Mutations in an antibody Fv against a YkuD domain-containing protein

The starting design is an antibody Fv whose heavy chain (HC) and light chain (LC) both sit on a loop-rich surface of a YkuD domain-containing protein from the Parcubacteria group. All structures and binding changes described here are computed, not measured in the lab.

Target: MLGIAAIKPIGEDAVRVITINETTIVVNDVAPKLPLDGAQVESHTGNGWVVVEKRTDGLYVGGNKVVLYLSRRQQGSKSLNGYELRDEPTRKPVFNANLLDALLENPHLIPEDWKKDGEGYTRHIFFWGTIYRSPGGDPFVYSLFWSDDGWHRGSRFLLDVWNVARPAALRAVPTGRQAS

Starting design: VH: EVQLQESGPSLVKPSQTLSLTCSVTGDSSSSQSWSWIRKFPGNKLEYMGYIDDDGITFYHPSLKSRISITRDTSKNQYYLQLNSVTTEDTATYYCASYNSDVWGAGTTVTVSS VL: DIVLTQSPATLSVTPGDSVSLSCRASQSISDVLHWYQQKSHESPRLLIKYASTLMSGIPSRFSGSGSGTDFTLSINSVETEDFGMYFCQQLRSLPFTFGGGTKLEIK

Predicted structure:
């Protein structure tokens, strides 16, 4: 009986994004938007209304820089599946699909260097804060990628290959300083 | 509908290289990863490895020194090479989708002198 | 490697009987376990994915349950076409591993 608290999704007509100016929006990331085609939300982690701002050195959410993270096990000629990747340390600060949707609606906020890696390959940037389950029972995560002169939403099942082209959007973790 | 067909020799001598081909037909997405699985006499199944749509591979650790999985996307074919075979490599070899939704018919390979 | 132990090794039944096949994992694999049927001279067929999701085209007399380490495949009222080998596979961690199989045979 227990195990599924209903995650109440935001309806299609609910206000999720407020435009402040050309570099700044505010996004409600608390309740997930249902995907099309009958998928369900399996898990979702949100923080409420957050400020999303493009600065000269990248994208900031809630005052924290967004970084593109690759596990050591994704790098080089290595790869793993999404369950193995999800089980790596759970304290990594991921972003959810509401941020992804807001960026697709405001593509001018997406940093240019998110398009391709240093080798020229297209990045597929995943927003692990929301995991959906398809009608066929397969868990998946949405991604953001650049193709054909536009930004697009992609998706990938957890039970699939997660190689170097498939980083996660994470909140940068402060380094080197501890309060005493 | 995706279909998989294995082909290759049915008999290989010890110390030689086993080479098999998986031919894929039907509709497939451009984001497909393909696996090789073998079934030993006595019904033991072993997942050998995969190749993804970018050419990245995974190999079972016990096979890593002898196995190679490659592809030719223009022919929609995927290849298994297993070097230095012994009689213990006698098995039915299958290609399958990564998530094992679709399996080929299988091909039986005997390793004997 | 994660070991899957299937029991019993052989299950002899009469058509119409209801049966349960066990698959036990050496460590938690959550629900990432698939069940396959393999009849003589055929390739394996996926029956159930993620422990309990019945594949399209598979008869409703098949069902699966379990999570963590203990999993069950149930066949309600076995039919003659159901005889053959049944395998479980974990896909939680590489390398993916299979159980040793259960042979379902006519009594």
């Amino acid at each position: 009986m227990l195990g599924i608290a209903a995650i109440k999704p935001i309806g299609e007509d609910a206000v999720r994004v407020i435009t402040i100016n050309e570099t700044t929006i505010v996004v409600n990331d608390v309740a997930p938007k249902l995907p099309l085609d009958g998928a369900q939300v399996e898990s979702h982690t949100g923080n409420g209304w957050v400020v999303v701002e493009k600065r000269t050195d990248g994208l900031y959410v809630g005052g924290n820089k967004v970084v593109l993270y690759l596990s050591r096990r994704q790098q080089g000629s290595k790869s793993l599946n999404g369950y193995e990747l999800r089980d790596e340390p759970t304290r990594k600060p991921v972003f959810n699909a509401n941020l992804l949707d807001a960026l697709l609606e405001n593509p001018h906020l997406i940093p240019e260097d998110w398009k391709k890696d240093g080798e020229g390959y297209t990045r597929h940037i995943f927003f692990w804060g929301t995991i959906y389950r398809s009608p066929g029972g397969d868990p998946f995560v949405y991604s953001l990628f650049w193709s054909d002169d536009g930004w697009h939403r992609g998706s990938r099942f957890l039970l699939d290959v997660w190689n170097v082209a498939r980083p996660a959007a994470l909140r940068a973790v402060p380094t080197g300083r501890q309060a005493s | 509908e995706v279909q998989l067909q294995e082909s290759g020799p049915s008999l290989v001598k010890p110390s030689q290289t086993l080479s098999l081909t998986c031919s894929v037909t039907g509709d497939s997405s451009s984001s497909q990863s393909w696996s090789w699985i073998r079934k030993f006499p006595g019904n033991k199944l072993e997942y050998m490895g995969y190749i993804d749509d970018d050419g990245i591979t995974f190999y079972h650790p016990s096979l890593k020194s002898r196995i190679s999985i490659t592809r030719d996307t223009s022919k929609n074919q995927y290849y298994l090479q297993l070097n230095s075979v012994t009689t213990e490599d006698t098995a039915t070899y299958y290609c399958a989708s990564y998530n094992s939704d679709v399996w080929g018919a299988g091909t039986t390979v005997t390793v004997s002198s | 490697d994660i070991v899957l132990t299937q029991s019993p090794a052989t299950l002899s039944v009469t058509p119409g009987d209801s049966v349960s096949l066990s698959c036990r994992a050496s460590q938690s694999i959550s629900d990432v376990l698939h069940w396959y049927q393999q009849k003589s001279h055929e390739s394996p067929r996926l029956l159930i994915k993620y422990a309990s999701t019945l594949m399209s085209g598979i008869p409703s007399r098949f069902s699966g349950s379990g999570s963590g380490t203990d999993f069950t495949l149930s066949i309600n009222s076995v039919e003659t076409e159901d005889f053959g080998m049944y395998f479980c596979q974990q896909l939680r961690s590489l390398p993916f591993t299979f159980g040793g199989g259960t042979k379902l045979e006519i009594k």

Numbering is sequential along each chain, and residues without an HC or LC label belong to the target. HC Tyr98, HC Asn99, LC Tyr50 and LC Leu91 gather around target Leu159. HC Tyr50 meets Ser79 and Val161, while HC Asp53 and HC Asp54 pair with Arg166. LC Lys49 and LC Tyr50 hold the stretch from Gly136 to Pro139, and LC Val32 and LC Arg92 rest against the helix at Tyr83. This design begins as the current lead.

Per the model, LC Tyr50Arg with LC Leu91Tyr probably lowers affinity sharply. The candidate cannot be placed reliably, so its contacts are unknown. Both original side chains touch Leu159, and the tyrosine also hydrogen-bonds to Asp138, so a flexible cation and a bulkier ring may fit that surface poorly.

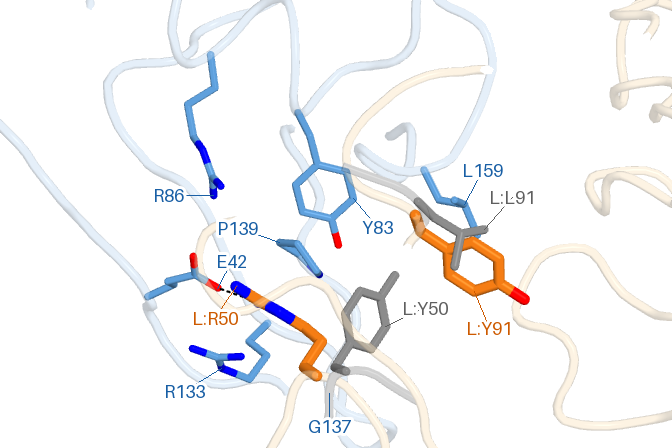
LC Tyr50Arg and LC Leu91Tyr, with old side chains in gray, new ones in orange and target residues, including Tyr83, Pro139 and Leu159, in blue. Throughout, dashed lines are the polar contacts of just the one model drawn; the discussion ignores those that don't recur across predictions.

In silico, HC Asp53Gly with LC Lys49Arg should lower affinity. Glycine gives up the salt bridge to Arg166. Arginine keeps the lysine's bonds to Asp138 and the Gly136 backbone and adds packing, which makes the lost bridge the likelier cause, though neither mutation is tested alone.

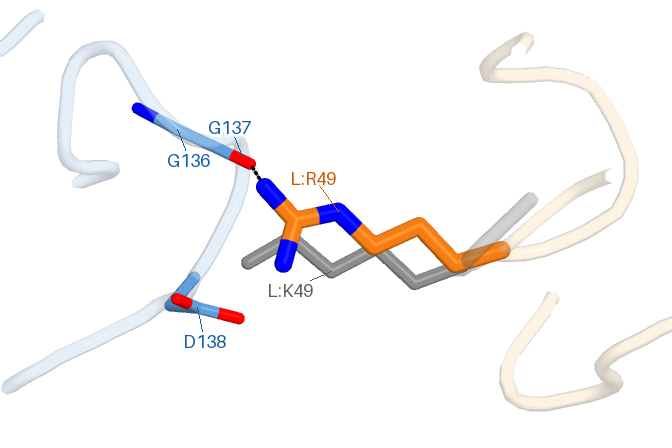
LC Lys49Arg beside target Gly136, Gly137 and Asp138.

If the binder is given HC Tyr50Phe, HC Thr57Asn, LC Lys49Thr and LC Tyr50Phe, it is expected to bind far worse. No dependable binding geometry emerges. The mutations remove the hydroxyls that bond to Ser79 and Asp138, along with the charge that pairs with Asp138, suggesting that these polar links matter collectively.

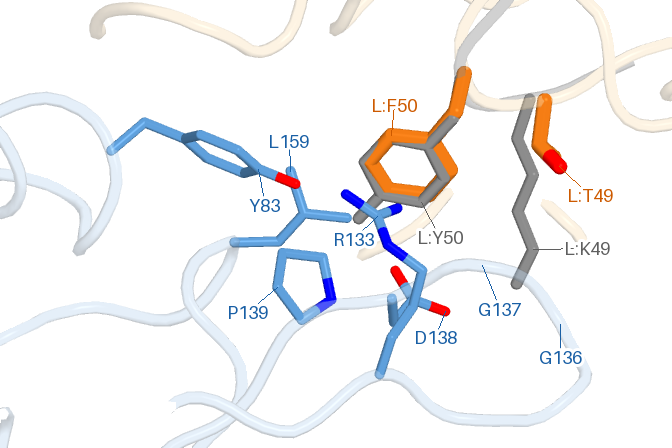
LC Tyr50Phe and LC Lys49Thr near target Gly136, Asp138 and Pro139.

The LC Thr53Tyr variant outperforms the current lead in predicted binding. Threonine only grazes Gly136, whereas tyrosine lies against Arg133, Gly136 and Gly137. Glycines leave their backbone open to a flat ring, and this packing apparently outweighs the loss of the hydrogen bond from LC Lys49 to Gly136. The mutation is carried forward.

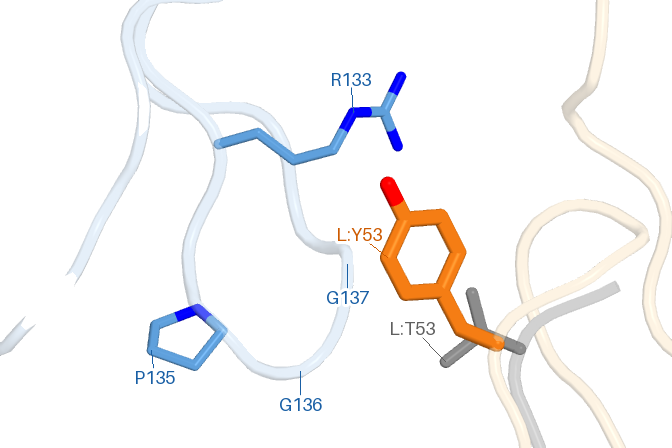
LC Thr53Tyr with target Arg133, Gly136 and Gly137.

Against the current lead, HC Asp52Ser with HC Ile56Tyr is computed to bind more weakly. Serine loses the aspartate's contact with Val161, and tyrosine meets Asn163 where isoleucine met Ser77. The Fv shifts, gaining LC contacts with Asn81 and Ser79 but losing HC contacts with Ser79, Leu159 and Val161, seemingly a poor exchange.

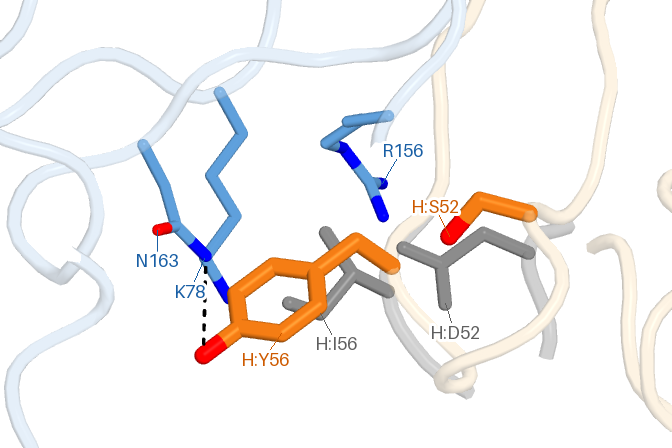
HC Ile56Tyr and HC Asp52Ser near target Lys78, Arg156 and Asn163, with the old binder overlaid on the new pose.

In the modelled complex, combining HC Asp52Pro, HC Tyr98Met, LC Tyr50Val and LC Tyr53Glu is a strongly affinity-reducing change. The binder's position becomes uncertain. Aromatic cover disappears from both the Gly137 and Leu159 regions, and the glutamate may be repelled by Asp138, but the effects cannot be separated.

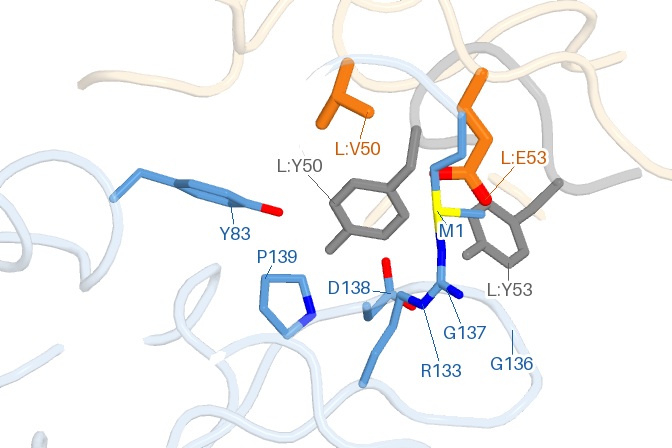
LC Tyr50Val and LC Tyr53Glu near target Arg133, Gly137 and Asp138.

Per the model, HC Tyr98Phe with LC Leu94Phe probably lowers affinity. HC Phe98 keeps Leu159 and Asp160 but no longer reaches Val161, and LC Phe94 trades a backbone hydrogen bond to Glu84 for packing against Ser79. HC Asn99 also leaves Leu159, and HC Asp101 comes close to the like-charged Asp138. These costs may exceed the gains nearby, such as HC Phe58 meeting Val161.

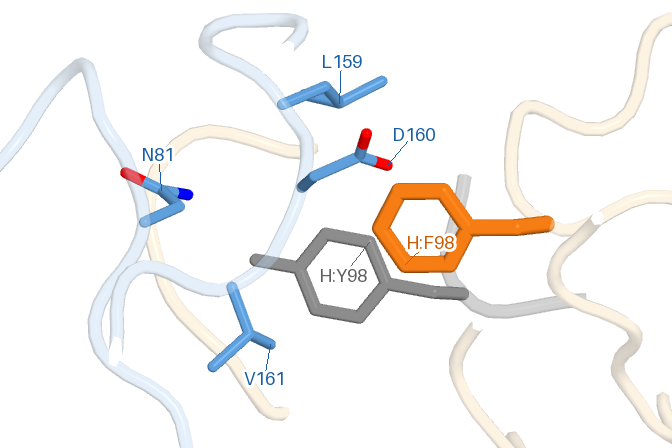
HC Tyr98Phe beside target Leu159, Asp160 and Val161.

In silico, HC Ile56Thr with LC Ser93Ala should reduce affinity. Alanine settles against Glu84, but the smaller threonine loses Ser77 and only brushes Val161 and Asn163. Hydrogen bonds from HC Tyr50 to Ser79 and from HC Asp54 to Asn163 also go, suggesting a looser CDR-H2 despite a new salt bridge from HC Asp52 to Arg156.

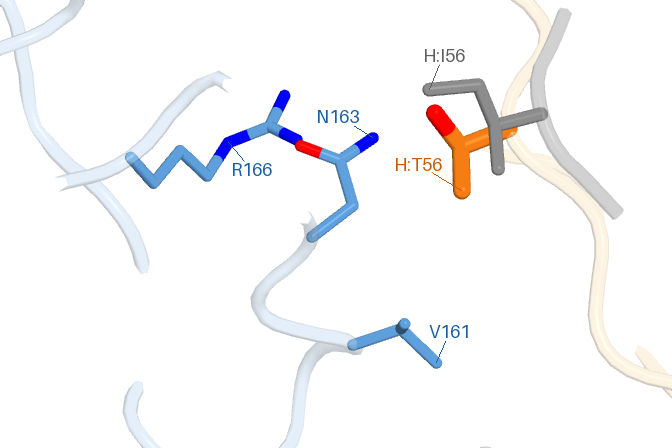
HC Ile56Thr near target Val161, Asn163 and Arg166, with the old binder overlaid on the new pose.

Given HC Tyr50Asn and HC Asn99Arg, the binder is predicted to bind about as well as the current lead. Arginine keeps Leu159, reaches Phe157 and forms a salt bridge with Asp160. The short asparagine loses the bond to Ser79 and most of the contact with Val161, and LC Leu94 lets go of Glu84. Gains and losses plausibly cancel, and neither mutation is kept.

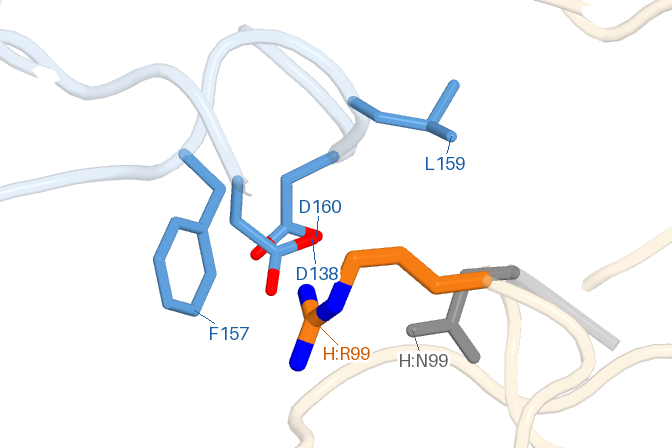
HC Asn99Arg with target Phe157, Leu159 and Asp160.

The candidate with HC Gly55Asp, HC Ile56Tyr, LC Leu94Thr and LC Phe96Tyr outperforms the current lead in computed binding. HC Tyr56 keeps Ser77 and extends to Asn163 and Val164, while HC Asp55 makes no lasting contact. LC Thr94 adds a side-chain hydrogen bond to Glu84, and LC Tyr96 bonds to Asn81, which phenylalanine hardly reached. The LC Arg92 backbone also bonds to Asn81. The new hydroxyls seem to suit this polar patch, but no mutation earns sole credit, and HC Ile56Tyr was earlier part of a weaker candidate. All four are carried forward.

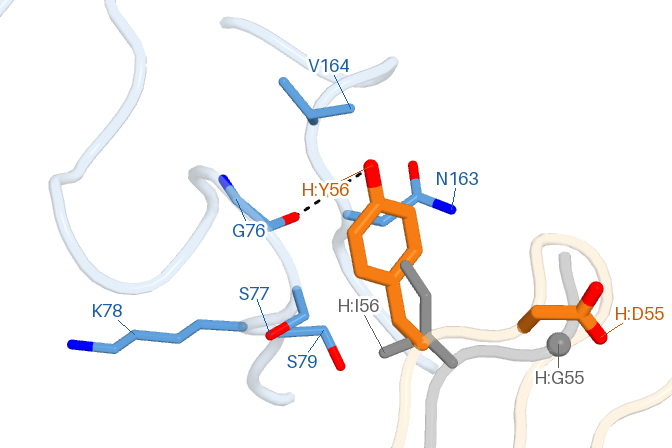
HC Ile56Tyr and HC Gly55Asp near target Ser77, Asn163 and Val164.

Compared with the current lead, HC Asp52Ser with HC Asp101Ala is predicted to bind more strongly. Serine stays against Val161 but loses a hydrogen bond to Asn163, and HC position 101 has no stable contact before or after, so the contacts do not explain the gain. Less negative charge near Asp138 and Asp160 is one possibility. HC Asp52Ser fared worse in its earlier pairing, so context may matter. Both mutations are kept.

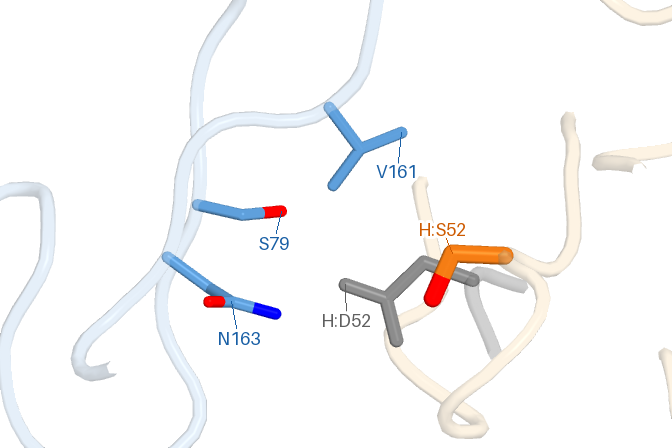
HC Asp52Ser with target Ser79, Val161 and Asn163.

For the modelled complex, LC Asp31Ser, LC Val32Tyr, LC Leu91Phe and LC Tyr96Met together greatly reduce affinity. The new tyrosine hydrogen-bonds to Arg86 and Asp87, and phenylalanine adds contact with Tyr83. However, serine drops the aspartate's salt bridge to Arg133, methionine loses the bond to Asn81, and LC packing on Gly136 and Gly137 diminishes. The added contacts, including some from the HC, apparently cannot replace these.

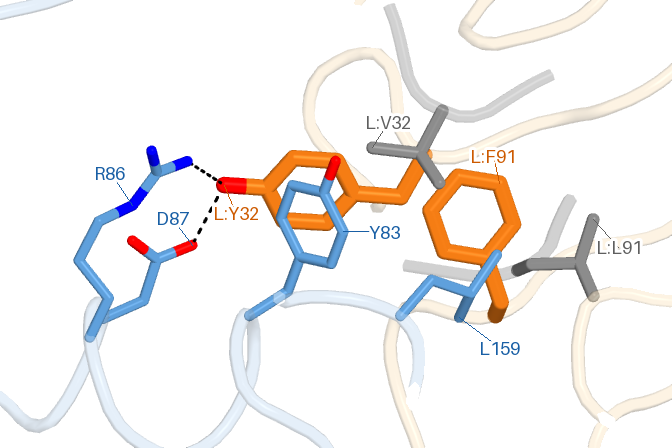
LC Leu91Phe and LC Val32Tyr with target Tyr83, Arg86, Asp87 and Leu159.

Per the model, LC Leu91Trp probably lowers affinity. Like leucine, tryptophan touches Leu159 and bonds to Asn81 through its backbone. The contacts offer no explanation, though the large ring may be hard to accommodate.

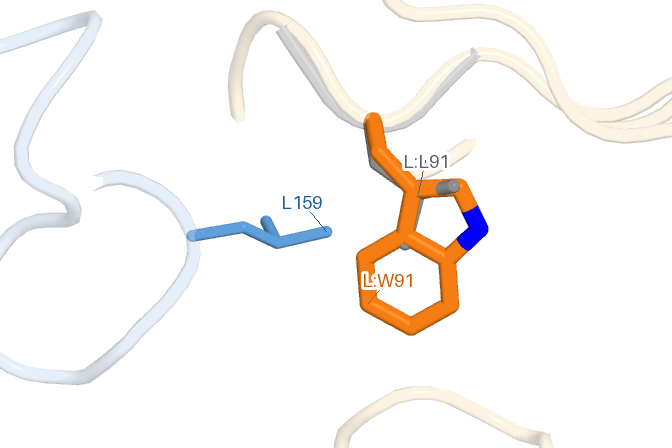
LC Leu91Trp beside target Leu159.

In silico, LC Asp31Phe with LC Val32Arg should lower affinity steeply. No trustworthy placement is found. The mutations remove the acid that pairs with Arg133 and replace a small hydrophobic contact on Tyr83 with a cation, which target Arg86 may repel.

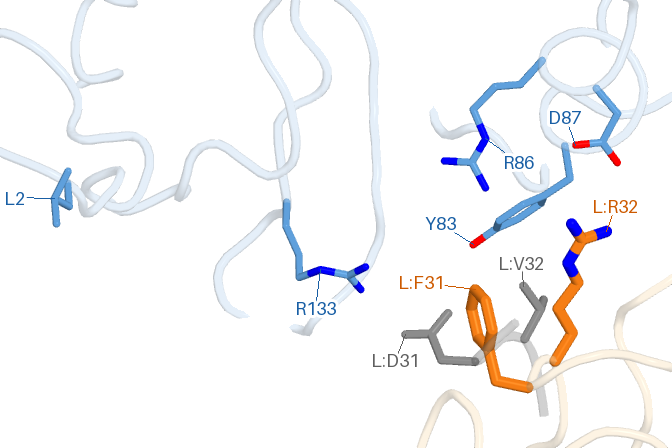
LC Val32Arg and LC Asp31Phe near target Tyr83, Arg86 and Arg133.

If the binder is given LC Leu91Tyr, it is expected to bind worse. The contacts with Asn81 and Leu159 persist, but HC Tyr56 loses its hydrogen bond to the Gly76 backbone. As with tryptophan, the ring gains no new partner, and its bulk may disturb the fit.

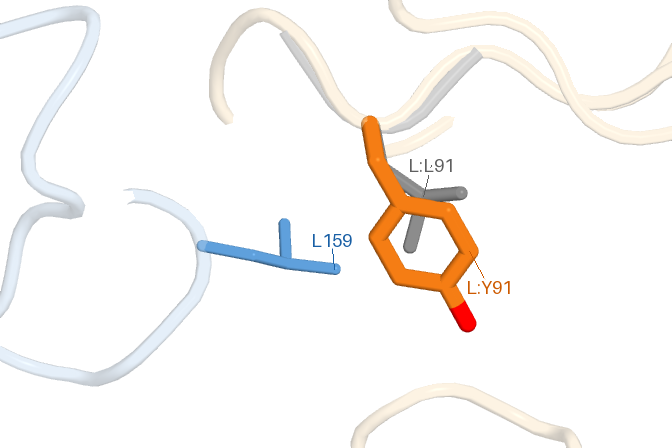
LC Leu91Tyr beside target Leu159.

The best design carries HC Asp52Ser, HC Gly55Asp, HC Ile56Tyr, HC Asp101Ala, LC Thr53Tyr, LC Leu94Thr and LC Phe96Tyr. It is predicted to bind far better than the starting design, with a confidently modelled interface.

Best design: VH: EVQLQESGPSLVKPSQTLSLTCSVTGDSSSSQSWSWIRKFPGNKLEYMGYISDDDYTFYHPSLKSRISITRDTSKNQYYLQLNSVTTEDTATYYCASYNSAVWGAGTTVTVSS VL: DIVLTQSPATLSVTPGDSVSLSCRASQSISDVLHWYQQKSHESPRLLIKYASYLMSGIPSRFSGSGSGTDFTLSINSVETEDFGMYFCQQLRSTPYTFGGGTKLEIK

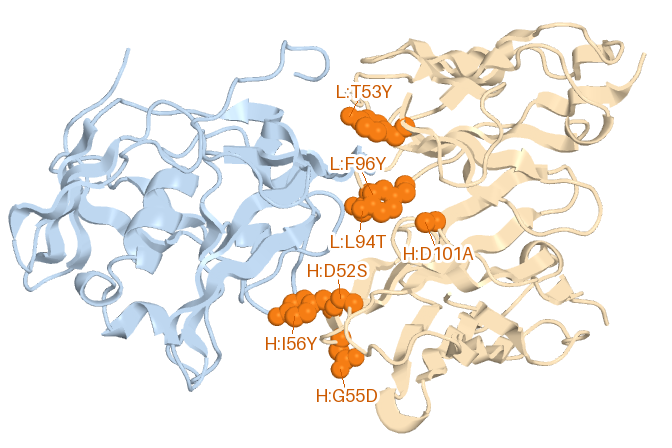
The whole final complex, with the target in pale blue, the binder in pale orange and side chains that differ from the start as orange spheres.

The predictions favor aromatic cover on the target's Gly136 to Pro139 stretch, from LC Tyr50 and LC Tyr53, the latter being the only gain traced to a single mutation. Around Leu159 and Val161 they favor HC Tyr98 and the aliphatic LC Leu91. Complementary charges border this packing, with LC Asp31 at Arg133, LC Lys49 at Asp138, LC Arg92 at Asp87 and an acidic CDR-H2 at Arg166. Hydroxyls at LC positions 94 and 96, facing Glu84 and Asn81, are favored as a set with HC Asp55 and HC Tyr56, which spans the Ser77 loop and Asn163. On that background, small neutral residues at HC positions 52 and 101 are favored as a pair.

The predictions argue against aromatic residues at LC position 91. They also disfavor replacing LC Tyr50 or LC Asp31, although that evidence comes only from combined mutations, and they give little reward for new contacts gained at the expense of established ones.